# Designing a minibinder for a VapC family toxin

The target is a type II toxin-antitoxin system VapC family toxin from Cytophagales.

Target sequence: MGTAYLLDTNAISKGLRGLFSEDGLAFFRSVVDTEANFSVITRIELLGFNPEDSKTEQTFQLFISEGYEYELTEEIVQATINLRKTVKIKLPDAIIAATALVHKMTLVSDNDTDFLRVPKLKYVNPARL

Starting minibinder sequence: RRRSRARDTRTVRIYRALYEKFPALREVRDRLRRLLGLSDDDFDDLMFSPFGRSALFALAASAPNGREALEVFREFYRALYA

All structures and binding effects described here are predicted by computation, and none has been measured.

## Around the target's E66 and E22

R13, in the binder's first helix, packs against the target's E66 and forms a salt bridge with it. Which way does R13->A move binding?

Sharply downward, by prediction, and the variant has no reliable bound position. Alanine has neither the charge nor the reach to pair with glutamate, which probably explains the loss. The starting design remains the reference, the best design so far on which each step builds.

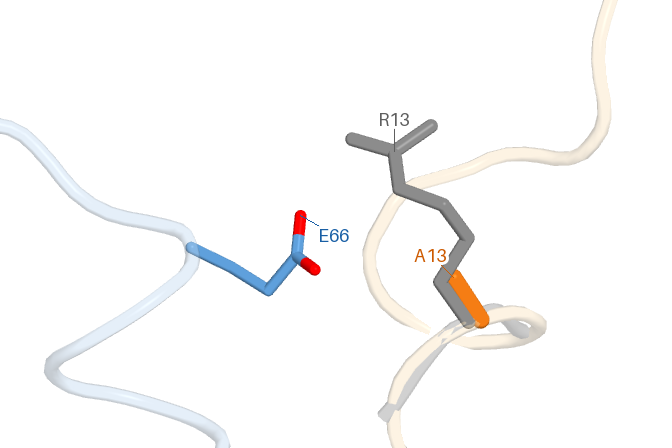
R13->A beside the target's E66, with the old side chain in gray, the new one in orange and the target in blue. Dashes in these pictures mark polar contacts in a single prediction; the description keeps to bonds found in a majority of the models.

G52, in the binder's fourth helix, only grazes the target's E22. Is G52->I an improvement on the reference?

No, it is predicted to be a large step backward, with no convincing complex. A bulky, branched side chain may not fit here, or the backbone may need glycine's flexibility.

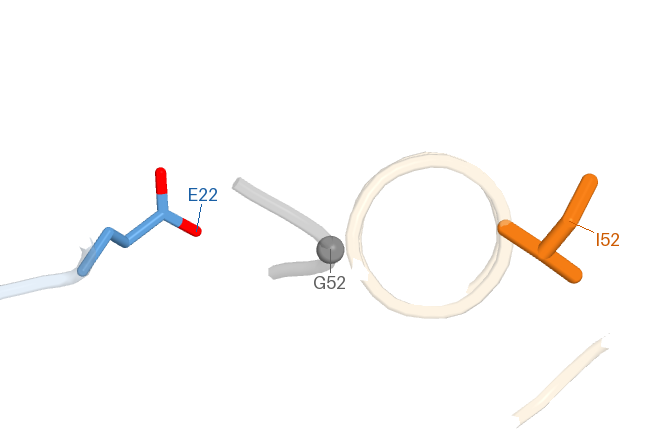
G52->I near the target's E22, with the variant laid onto the earlier design's pose.

R74, in the binder's fifth helix, has no lasting contact with the target. Would I regret ordering R74->A?

Not really, as predicted binding is about the same. Alanine makes no lasting contact either, so this position seems to matter little to the interface. The reference keeps R74.

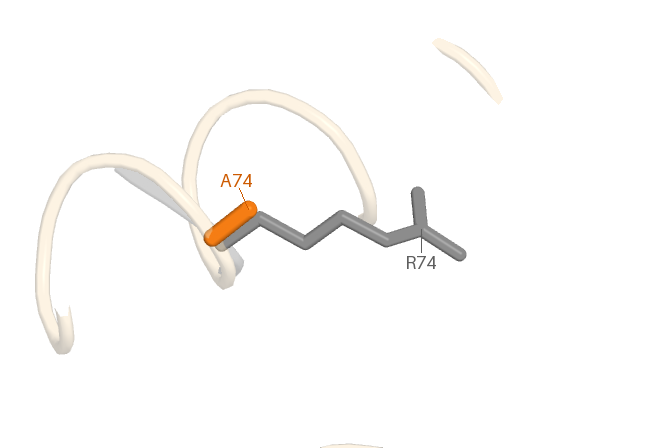
R74->A, with no target residue close enough to be drawn.

The binder's R13 pairs with the target's E66, its F22 rests on the target's S54, K55 and Q58, and its own S54 hydrogen-bonds to the target's E22. Where does binding go with R13->A, F22->Y and S54->Q together?

Far down in the prediction, and no dependable pose emerges. R13->A does this much damage alone, so the step says little about the other two changes.

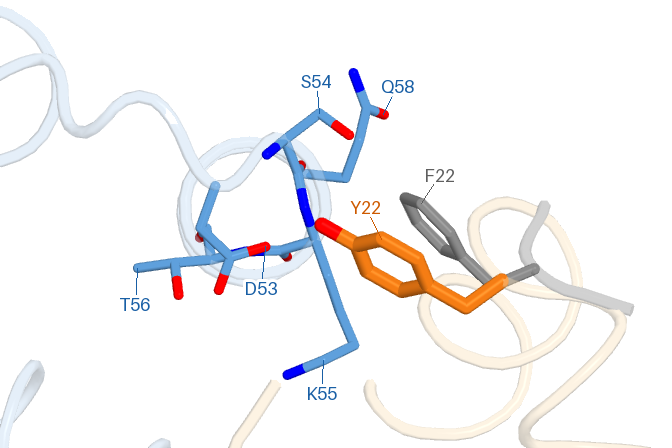
F22->Y near the target's D53, S54, K55, T56 and Q58, with the variant laid onto the earlier design's pose.

Does R13->I, replacing the binder's partner for the target's E66 with a branched hydrocarbon, improve on the reference?

No, predicted binding is much worse, and the binder again finds no trustworthy placement. Isoleucine offers more packing surface than alanine but no charge, which suggests that nonpolar bulk cannot replace the salt bridge.

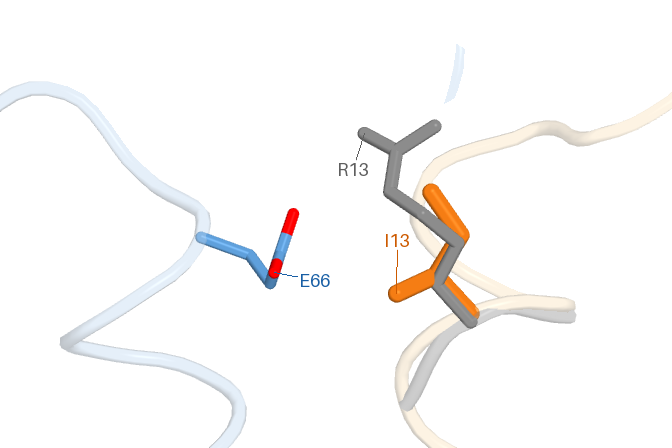
R13->I beside the target's E66.

## The binder's fourth and fifth helices

The binder's Y81 lies against the target's L16, R17 and G18 and hydrogen-bonds to R29. Is Y81->Q an order I would regret?

Probably, since predicted binding gets worse. Glutamine hydrogen-bonds to the backbone of the target's G18 but gives up the ring's packing and the bond to R29. Elsewhere, the binder's R53 gains packing on the target's E22, while its F51 loses contact with D23. A polar tip seems a poor substitute for a broad aromatic side chain.

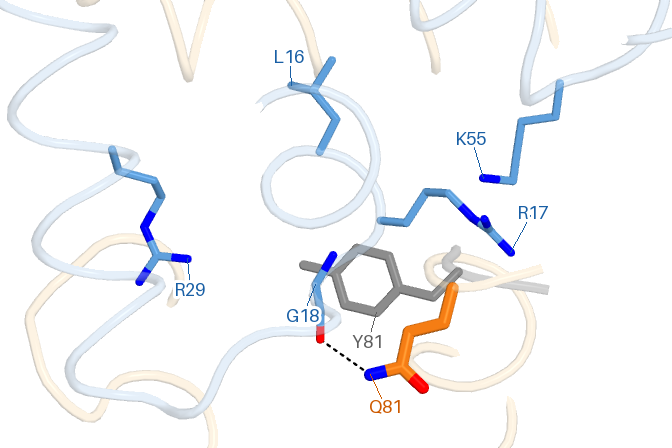
Y81->Q among the target's L16, R17, G18, R29 and K55.

The binder's A79 hydrogen-bonds through its backbone to the target's K55. In which direction does A79->W shift binding?

In neither, to judge by the prediction. Tryptophan keeps the backbone bond and adds no contact of its own, while the binder's F51 slips off the target's D23. A main-chain bond plausibly cares little about the side chain. The change is not kept.

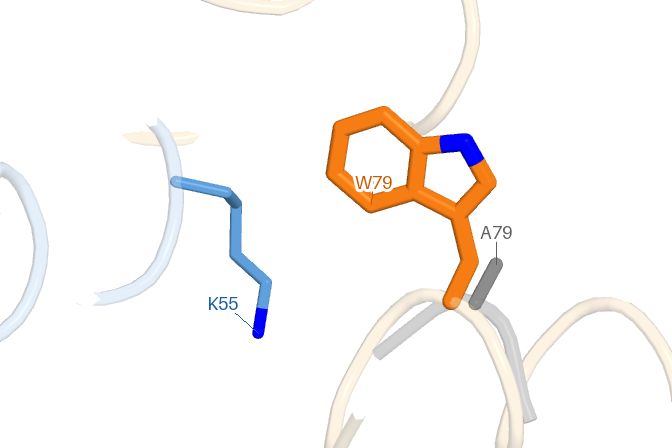
A79->W next to the target's K55.

The binder's R53 also uses its backbone, hydrogen-bonding to the target's E22. Does R53->K beat the reference?

Yes, it is a predicted improvement and becomes the new reference. Lysine keeps both the positive charge and the backbone bond. The gains appear in the binder's first helix, where L18 now packs on the target's T59, and K21 hydrogen-bonds to Q58 and packs on L62. The binder may sit slightly differently, though the local contacts do not reveal why.

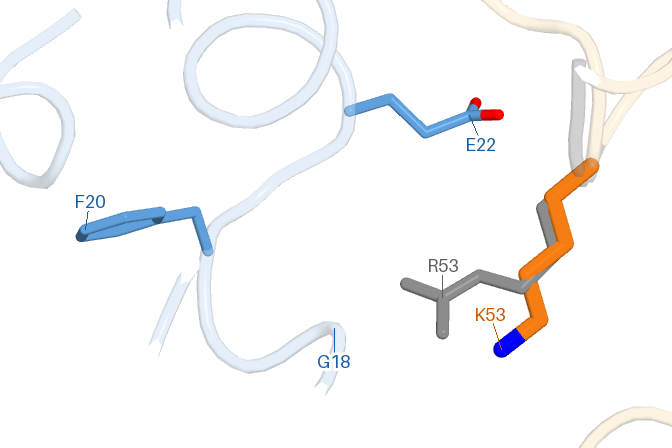
R53->K near the target's G18, F20 and E22.

In this reference, the binder's Y81 packs against the target's R17 and G18. Would I be sorry to have ordered Y81->L?

Probably, because predicted binding falls a long way and no credible complex forms. With both glutamine and leucine faring poorly, neither polarity nor hydrophobicity alone seems enough. The site probably favors tyrosine's flat ring, perhaps along with its hydroxyl.

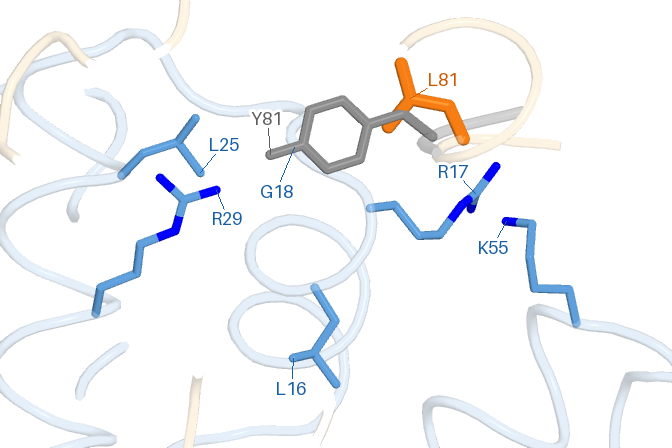
Y81->L among the target's L16, R17, G18, L25, R29 and K55.

## The first helix and the loop at binder position 51

The binder's T11 packs on the target's R29 and hydrogen-bonds to D33 through both backbone and side chain. What does T11->D do to binding?

Predicted binding deteriorates greatly, leaving no reliable pose. Aspartate replaces a hydroxyl that can donate a hydrogen bond with a negative charge next to the target's D33, so repulsion is a likely cause.

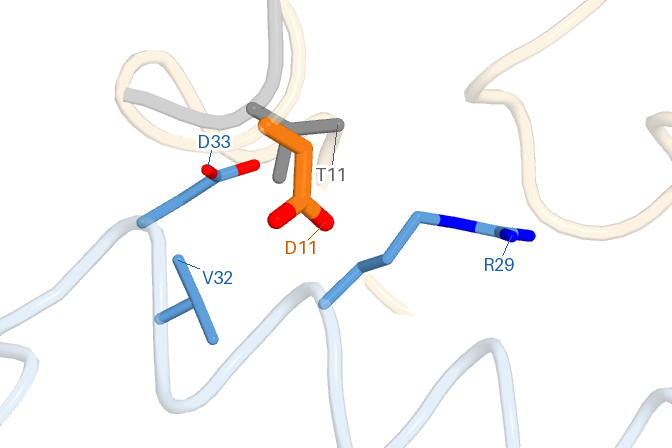
T11->D near the target's R29, V32 and D33, with the variant laid onto the earlier design's pose.

The binder's R10 packs on the target's V32 and E66 and hydrogen-bonds to their backbones. Is R10->A better than the reference?

No, it is predicted to be on par, and it is not adopted. Alanine retains only the packing on V32. The binder's L18 also loses its contact with the target's T59, and K21 its bond to Q58. The contacts do not explain why these losses cost so little, but R10 appears far more dispensable than R13.

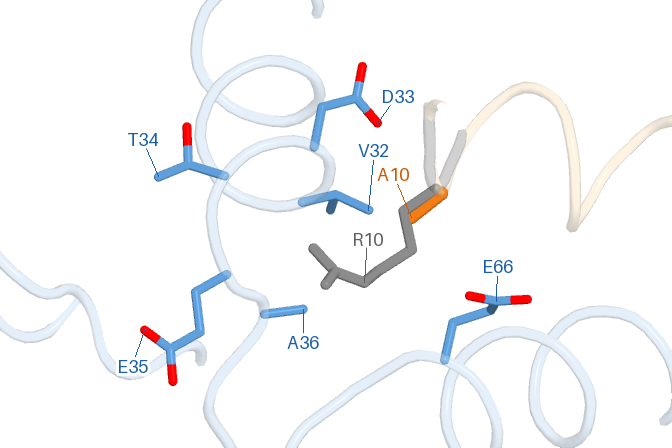
R10->A near the target's V32, D33, T34, E35, A36 and E66.

Would I regret ordering R13->H, which puts a polar ring in place of the binder's salt bridge to the target's E66?

Probably, as predicted binding is far worse. Histidine still packs on E66 and hydrogen-bonds to it, but the salt bridge is gone, as are the binder's L18 contact with the target's T59 and its K21 contacts with Q58 and L62. Histidine is short and mostly uncharged at neutral pH, so all three replacements point to a need for arginine's charge and reach.

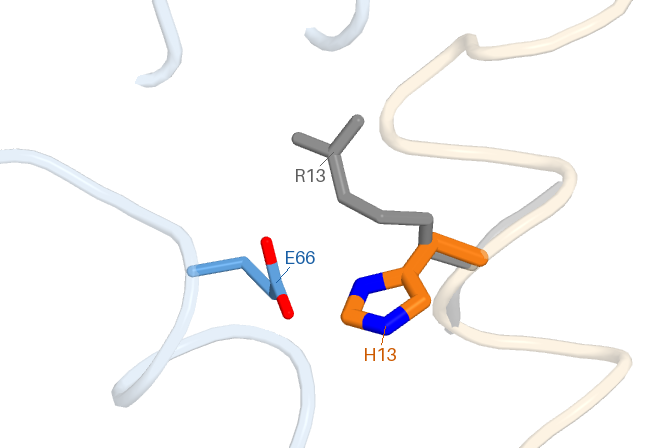
R13->H beside the target's E66.

The binder's V12 has no steady target contact, its K21 hydrogen-bonds to the target's Q58 and packs on Q58 and L62, and its F51 packs on E22 and D23. Which way does binding go with V12->I, K21->R and F51->H combined?

Upward, by prediction, and all three enter the reference. I12 still makes no steady contact, and R21 keeps the bond to Q58 and the packing on L62. H51 packs on E22 and hydrogen-bonds to both E22 and D23, while the binder's R10 gains a backbone bond to the target's D33. A polar ring plausibly suits the acidic pair better than phenylalanine does, but no single change can be credited.

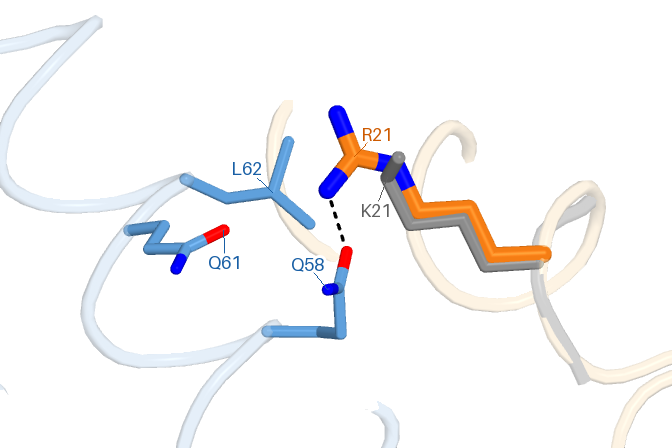
K21->R near the target's Q58, Q61 and L62.

## Hydrogen bonds to the target's E22 and L16

The binder's S54 hydrogen-bonds to the target's E22 through its backbone and its hydroxyl. Is S54->K an improvement?

Yes, predicted binding improves, and the change joins the reference. Lysine keeps the backbone bond and packs on E22 in place of the hydroxyl's bond. Farther away, the binder's R5 gains a salt bridge to the target's E66, and R10 loses a hydrogen bond to D33. Positive charge near an acidic patch may help, although K54 itself shows no salt bridge.

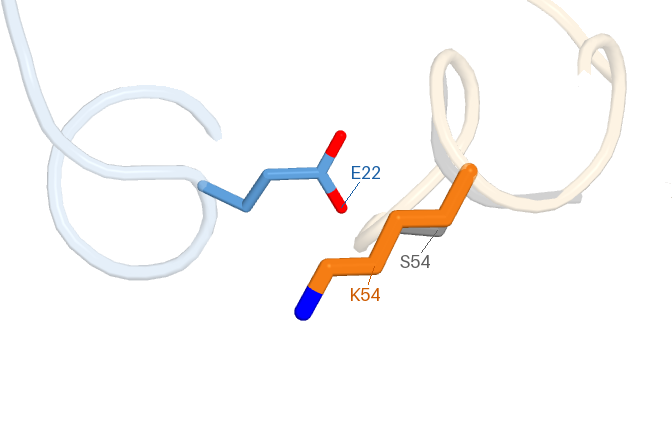
Binder change S54->K beside the target's E22.

The binder's Y15 hydrogen-bonds to the backbone of the target's L16. Is Y15->F something I would regret ordering?

Probably, since predicted binding weakens. Phenylalanine only brushes L16, and the binder's R5 loses its salt bridge to the target's E66. The two side chains differ only by a hydroxyl, so its hydrogen bond probably helps seat the first helix.

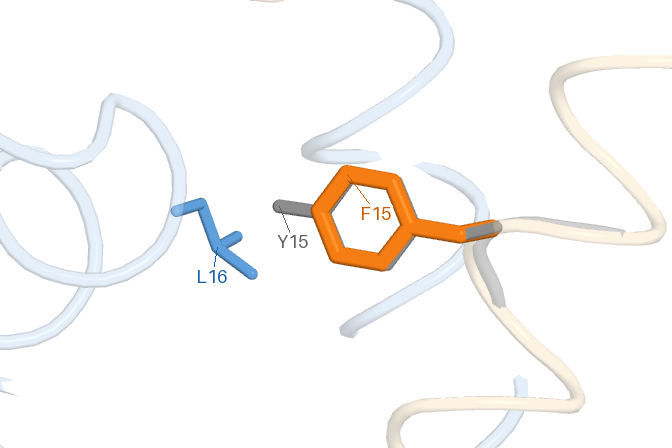
Y15->F near the target's L16.

How does binding move if Y15->W replaces that same bond to the target's L16 with a larger ring?

Downward in the prediction. Tryptophan packs on the target's T59 without bonding to L16, and the binder's Y81 gains packing on L16. Meanwhile, the binder's R5, P50 and A79 lose their contacts with the target's E66, A26 and K55, respectively. As with phenylalanine, an aromatic ring seems insufficient without tyrosine's well-placed hydroxyl.

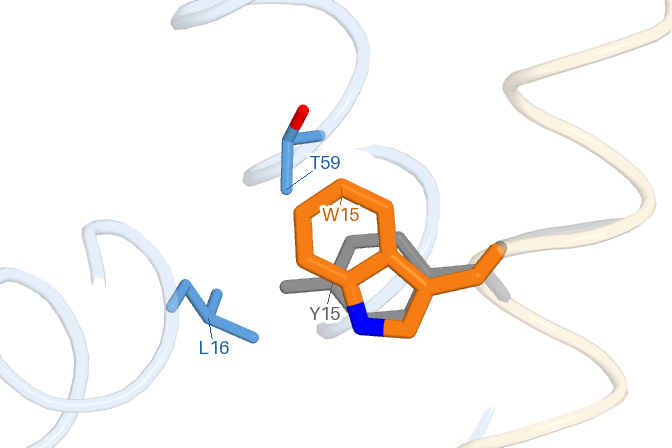
Y15->W near the target's L16 and T59.

## The binder's loops

The binder's terminal A82 hydrogen-bonds through its backbone to the target's K55. Does A82->D improve on the reference?

No, the two are predicted to be about level, so alanine stays. Aspartate could in principle pair with lysine, but here it hardly reaches K55 and the backbone bond is lost. The chain end may be too mobile for either interaction to count for much.

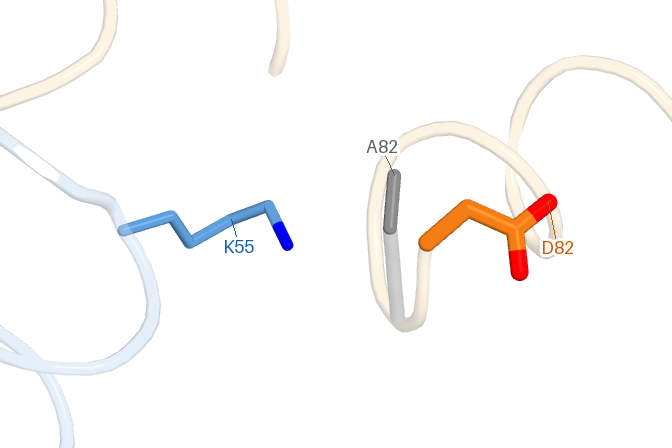
A82->D near the target's K55.

The binder's S49 sits in a loop with no persistent target contact. Would I regret ordering S49->G?

Not really, as predicted binding is essentially unchanged. Glycine has no persistent contact either. The binder's P50 loses its packing on the target's A26, and H51 its bond to D23, perhaps because the loop loosens. The reference keeps serine.

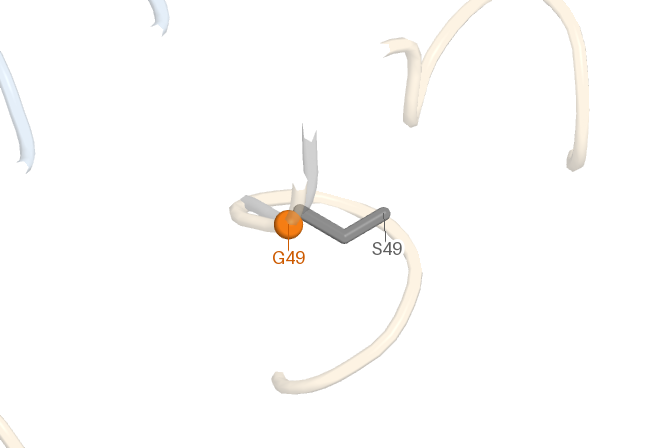
S49->G, with no target residue close enough to be drawn.

## What the target wants from a binder

The best design carries V12->I, K21->R, F51->H, R53->K and S54->K. It is predicted to bind far better than the starting design, with a confidently modelled interface.

Final sequence: RRRSRARDTRTIRIYRALYERFPALREVRDRLRRLLGLSDDDFDDLMFSPHGKKALFALAASAPNGREALEVFREFYRALYA

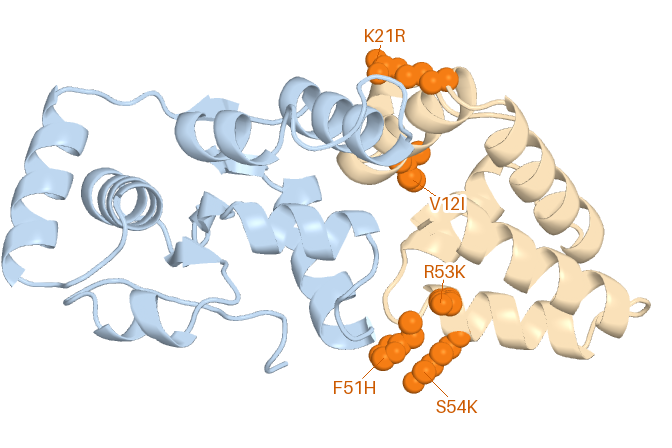
The whole final complex, with the target in pale blue, the binder in pale orange and the side chains that differ from the start as orange spheres.

The predictions favor a first helix held by specific polar contacts: arginine at binder position 13 for the target's E66, threonine at 11 for D33, and tyrosine at 15 for the backbone of L16. The binder's I14, A17, L18 and F22 pack along the target's helix from S54 to E66, though none is tested alone. At binder position 81, tyrosine is preferred against the target's R17, G18 and R29.

Facing the target's acidic E22 and D23, the predictions favor lysine at binder positions 53 and 54. Histidine at 51 and arginine at 21 also fit, but their support comes only from a combined step. Binder positions 10, 49, 74, 79 and 82 tolerate the changes tried without a predicted gain.

The changes to avoid, as modelled, are removing the positive charge at binder position 13, placing an acid at 11, putting a bulky branched residue at 52, and giving up either tyrosine at 15 or 81.